# Fitting a minibinder to a glycerol-3-phosphate responsive antiterminator

How can a small protein grip a surface that mixes greasy side chains, charged lysines and strand backbone? Hydrophobic groups need cover from water, while any polar group that gets buried needs a new hydrogen-bond partner. That is the problem posed by this site on the glycerol-3-phosphate responsive antiterminator from Eubacteriales.

The target sequence: MLKTAVESKAGVIFLLQADIFNLQQRVDTVVRAKKSVLIHLDFVDGLGRDNRAIDYIKEVIRPQGIISTRSSQIKYAREIGLFGIQRFFLLDSLSYETTVKTAHAAQPDMIEIMPGLMPGMIRRITAQLSVHVIAGGLVETKQEVMEILAAGALAVSTGKSELWEL

The starting binder, 87 residues long: MSKLKITENNEFMALMAALAELMEKYPDLEEVAREFERITGGKIEKSTDEGDRFEPHVRRNGKRYRFVYFKVRNPNRKKRYVYLLAA

All structures and binding outcomes here are computed, and none is measured. Each mutant is built from, and compared with, the best design so far, called the working design.

## R53M and F70Y

What happens when R53M removes a charge from the binder's second strand and F70Y adds a hydroxyl to its third?

Prediction: The mutant ranks worse and is set aside. M53 still touches target L166 and ends the like-charge encounter with target K9, but loses arginine's hydrogen bond to the L166 backbone. Y70 keeps phenylalanine's hydrophobic contacts and adds target K142 and V145. The lost bond or a crowded hydroxyl could be responsible.

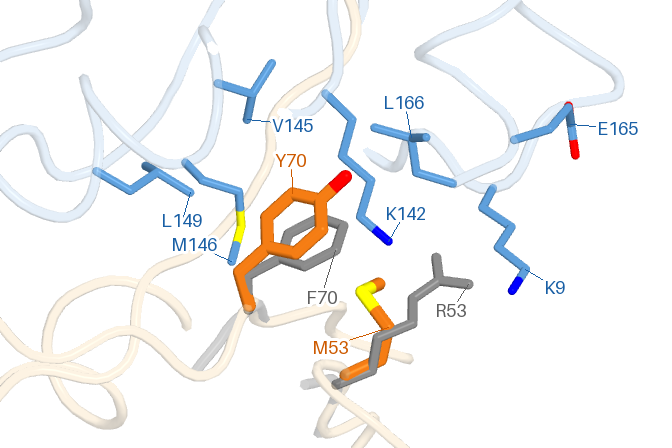
R53M and F70Y near target K9, K142, M146 and L166, with old side chains gray, new ones orange and target residues blue. These views use one predicted model apiece and draw its polar contacts as dashes; the text counts only contacts that most of the models share.

## N9A and A20I

How does the binder's first helix take N9A and A20I, both toward greasier side chains?

Prediction: This is expected to be a far weaker binder, and it is dropped. N9 rests against target Q64 and hydrogen-bonds to the backbone of target G81; alanine only grazes them. I20 gains contact with target L154, and the binder repositions. Losing a polar anchor is a plausible cause, though isoleucine's bulk may contribute.

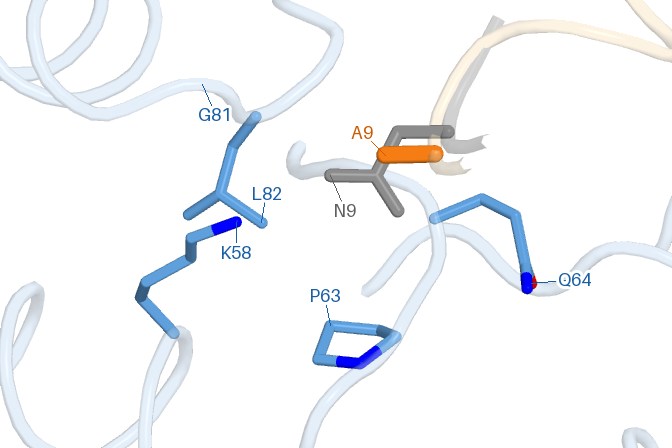
N9A beside target K58, Q64 and G81.

## A20Q and A86Y

What about enlarging two alanines, with A20Q in the helix and A86Y in the fourth strand?

Prediction: The ranking is about the same, so the working design stays. Q20 reaches target L154. Y86 gives up alanine's contact with target F14 and backbone pairing with T158 for contacts with target A10, L163 and W164, including a hydrogen bond to the L163 backbone. The binder shifts, and gains may simply offset losses.

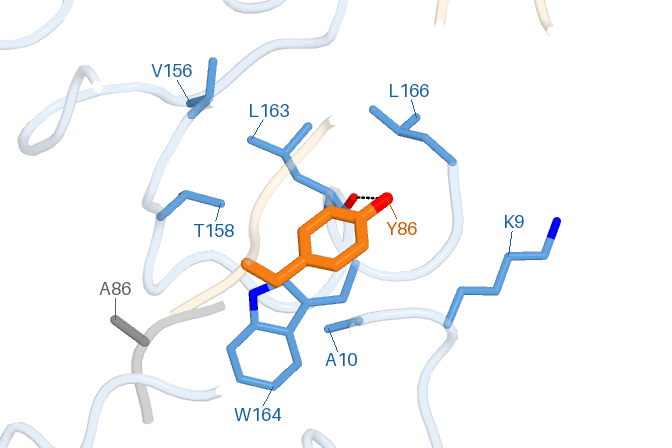
A86Y near target T158, L163 and W164, with the old binder overlaid on the new pose.

## E21L and N74Q

What follows from E21L in the helix together with N74Q in the third strand?

Prediction: Predicted binding is reduced, and neither mutation is kept. Leucine still lies against target H132 but cannot make glutamate's hydrogen bond to it. Q74 bonds to the backbone of target A150, which asparagine scarcely reaches. The histidine may need a polar partner more than A150 does.

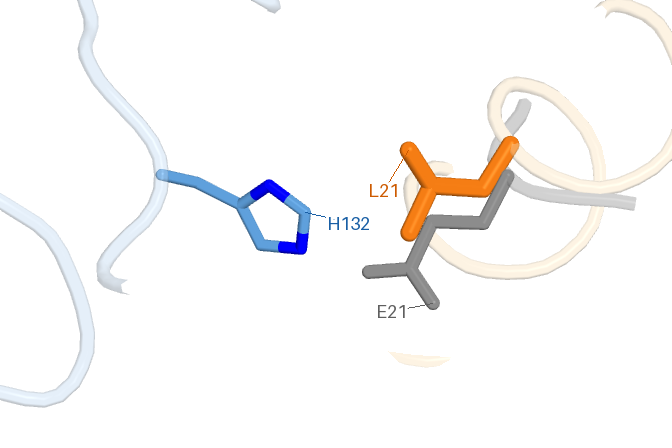
E21L beside target H132.

## F12E and R66K

How does the design fare with an acid in the helix, F12E, and a swap of bases in the third strand, R66K?

Prediction: It ranks worse, leaving the working design in place. F12 covers target G11 and V12, whereas E12 turns to hydrogen-bond with target S36. K66 loses arginine's contact with target K9. The binder also moves, and its N9 lets go of target Q64 and G81, which may be part of the cost.

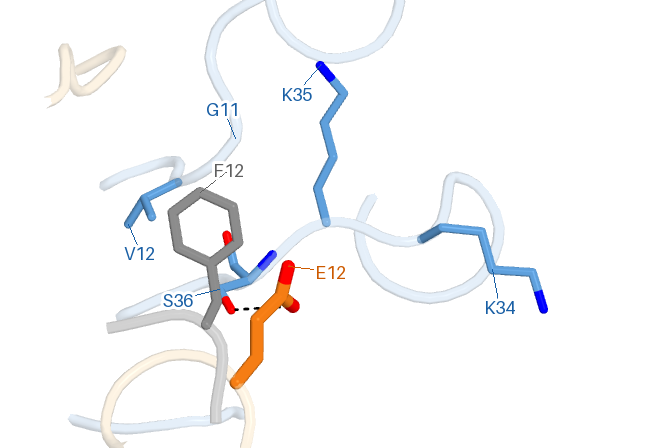
F12E near target G11, V12 and S36.

## R66S, R73K and L84V

What if three strand residues become smaller through R66S, R73K and L84V?

Prediction: A weaker binder is expected, and the mutant is discarded. L84 nestles among target V12, I134 and A155 and pairs with the V156 backbone; V84 instead meets target F14. S66 loses target K9, while position 73 only brushes target A150 either way. The altered strand pairing is a suspect, but no mutation is tested alone.

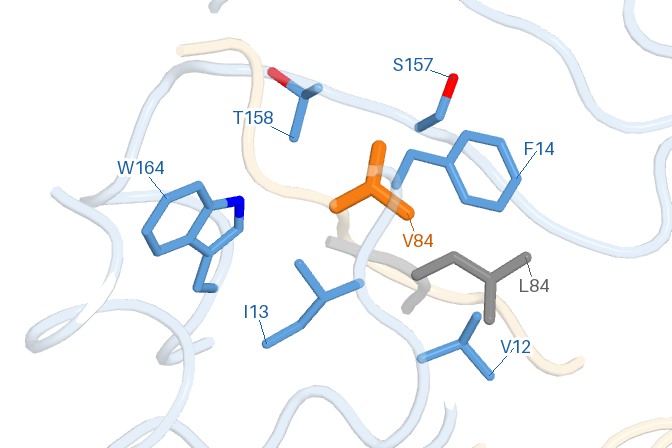
L84V near target V12, F14 and W164, with the old binder overlaid on the new pose.

## L85I

Does it matter where a side chain branches, as in L85I on the fourth strand?

Prediction: Predicted binding is essentially unchanged, and leucine stays. L85 contacts target A5, A10 and W164 and pairs with the backbone of V12 and F14. I85 sits among target V12, F14, I134, A155 and S157, pairing with V156 and T158. The strand apparently has more than one comparable way to lie here.

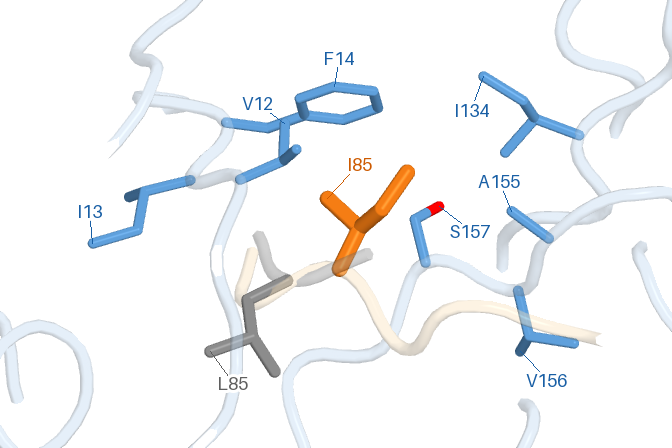
I85 replacing L85 near target V12, F14, I134 and V156.

## S47A and R66H

What do S47A in the first strand and R66H in the third do?

Prediction: The mutant ranks about level and is not adopted. Position 47 makes no lasting contact with the target in either form, and histidine leans on target K9 as arginine does. That contact seems not to require arginine.

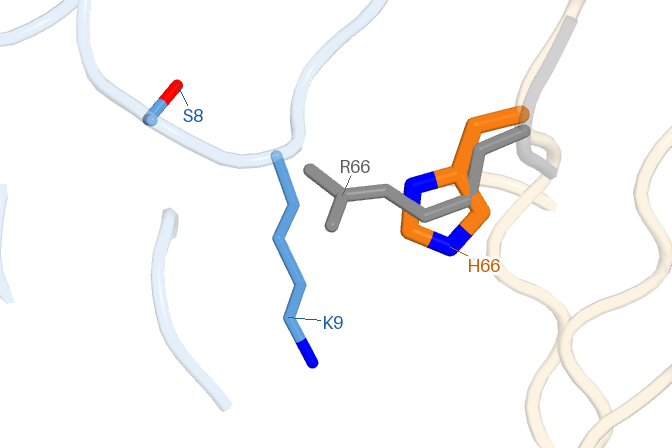
R66H beside target S8 and K9.

## F12R and L84M

What comes of a positive charge in the helix, F12R, paired with a flexible strand residue, L84M?

Prediction: Predicted binding is improved, and this becomes the working design. R12 keeps phenylalanine's contacts with target G11 and V12 while adding hydrogen bonds to S36 and the backbone of G11 and K34. Arginine suits such a spot, with a greasy stem and a tip that donates hydrogen bonds. M84 leaves leucine's partners for target V145 and V156, and binder Y83 and L85 gain backbone pairing with target L154 and V156. Either mutation could supply the gain.

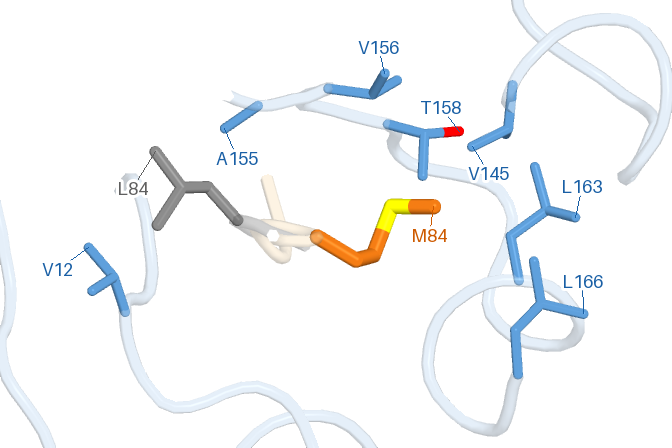
L84M near target V12, V145 and V156.

## M13F and R53E

How do a larger helix residue, M13F, and a charge reversal, R53E, play out?

Prediction: The pair ranks worse and is left behind. F13 retains methionine's contacts with target V12, F83 and M110 and adds L38. E53 replaces a like-charge encounter with target K142 by a salt bridge, yet loses target L166. Both replacements of R53 forfeit that backbone hydrogen bond, hinting that it matters, although each comes with another mutation.

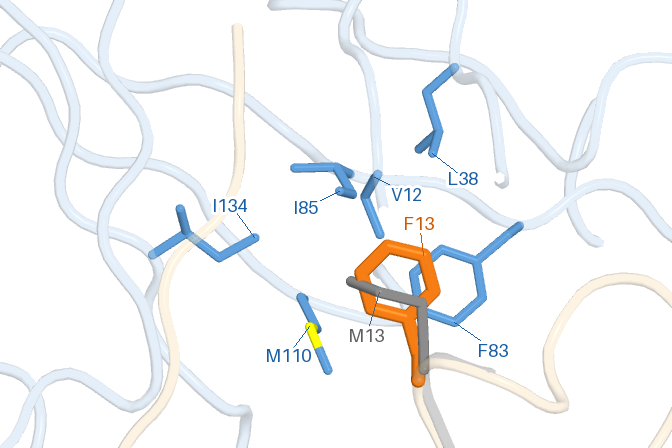
M13F among target V12, L38, F83 and M110.

## N74D, V82G and M84V

What is the effect of N74D in the third strand with V82G and M84V in the fourth?

Prediction: The mutant is expected to be a stronger binder, and all three mutations carry forward. V84 keeps target V145 and trades V156 for W164. G82 largely surrenders valine's contacts with target L149 and L154, while binder R80 gains a hydrogen bond to the L149 backbone. D74, like asparagine, hardly reaches target A150. Smaller side chains may let the strand settle. Valine at 84 also appears in an earlier, lower-ranked mutant, so its surroundings probably matter.

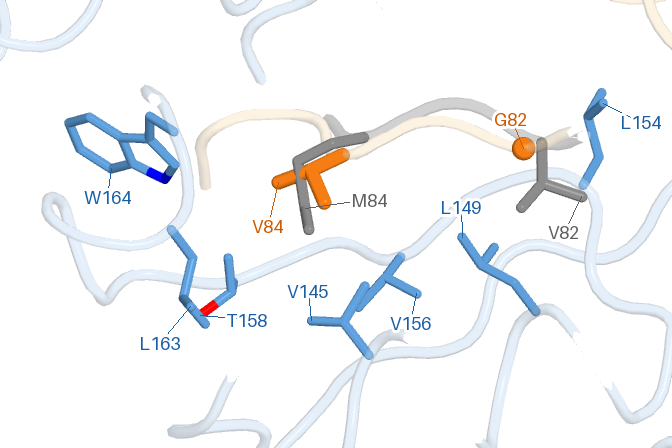
M84V and V82G near target V145, L149, L154 and W164.

## R12Q, D74T and A86S

What happens with three neutral polar replacements, R12Q, D74T and A86S?

Prediction: There is no clear change in rank, so the working design stands. Q12 keeps the hydrogen bond to the target's G11 backbone and exchanges K34 for S36. S86 preserves alanine's backbone pairing with target V12 and F14 and adds contact with I13. T74 remains marginal. Position 12 may need a hydrogen-bond donor more than a charge.

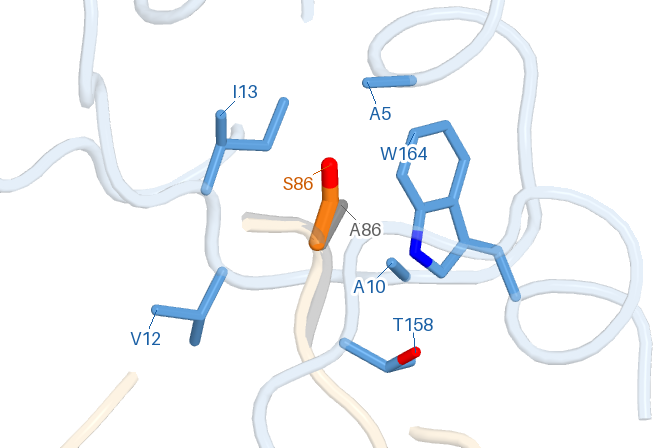
A86S near target V12, I13 and W164.

## N9Q and V68E

What about lengthening the helix's amide with N9Q and placing an acid in the third strand with V68E?

Prediction: Predicted binding is reduced, and the mutant is not kept. Q9 abandons target Q64 and G81 to hydrogen-bond with target K58 and the P63 backbone. E68 loses valine's snug contact with target K9 and forms no salt bridge in return. Asparagine's exact reach may matter, since alanine misses the same partners.

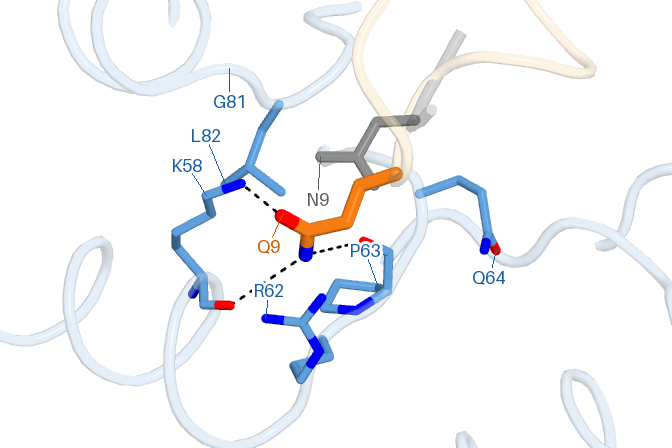
N9Q near target K58, P63, Q64 and G81.

## R77G

What does removing a side chain from the fourth strand with R77G do?

Prediction: The mutant ranks better and becomes the working design. Neither arginine nor glycine holds any persistent contact with the target, so the contacts do not explain this result.

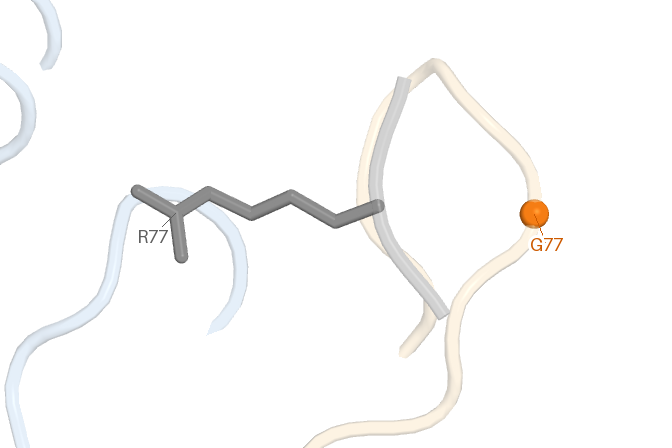
R77G, with the old binder overlaid on the new pose and no target residue near enough to draw.

## D52W

How does an aromatic ring compare with an acid in a binder loop, in D52W?

Prediction: Predicted binding holds about steady, and aspartate stays. D52 forms a salt bridge with target K142 and touches M146. Tryptophan lies against both, plus target L166, perhaps replacing the lost charge pair with hydrophobic contact.

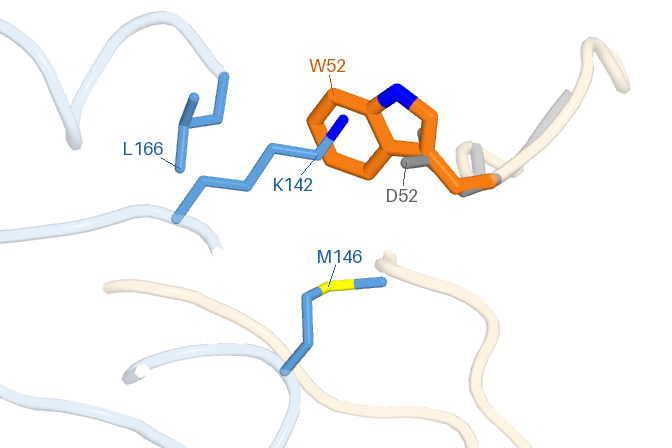
D52W beside target K142, M146 and L166.

## What this target wants from a binder

The best design carries F12R, N74D, R77G, V82G and L84V. It ranks far better than the start, and its interface is predicted with confidence.

Its sequence: MSKLKITENNERMALMAALAELMEKYPDLEEVAREFERITGGKIEKSTDEGDRFEPHVRRNGKRYRFVYFKVRDPNGKKRYGYVLAA

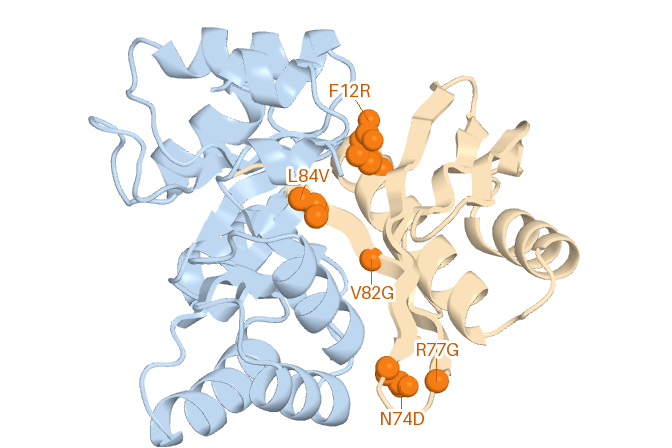
The final complex, with the target pale blue, the binder pale orange and side chains that differ from the start as orange spheres.

The predictions favor a binder strand, Y83 to A87, that pairs with the backbone of target V12, F14, L154, V156 and T158. Aliphatic side chains suit binder positions 84 and 85, with glycine at 82 in the best combination. Hydrophobic M13 covers target V12, L38 and F83, while F70 and V72 cover target M146 and L149.

Around this core, the predictions favor well-placed polar groups on the binder: N9 for target G81, arginine or glutamine at 12 for G11, E21 for H132 and R53 for L166. Binder position 52 accepts an acid or an aromatic ring.

They disfavor mutants that remove those hydrogen bonds or put glutamate at 12 or 68, though these lessons all come from combined mutations. Extra contacts, or even a new salt bridge, do not guarantee better predicted binding.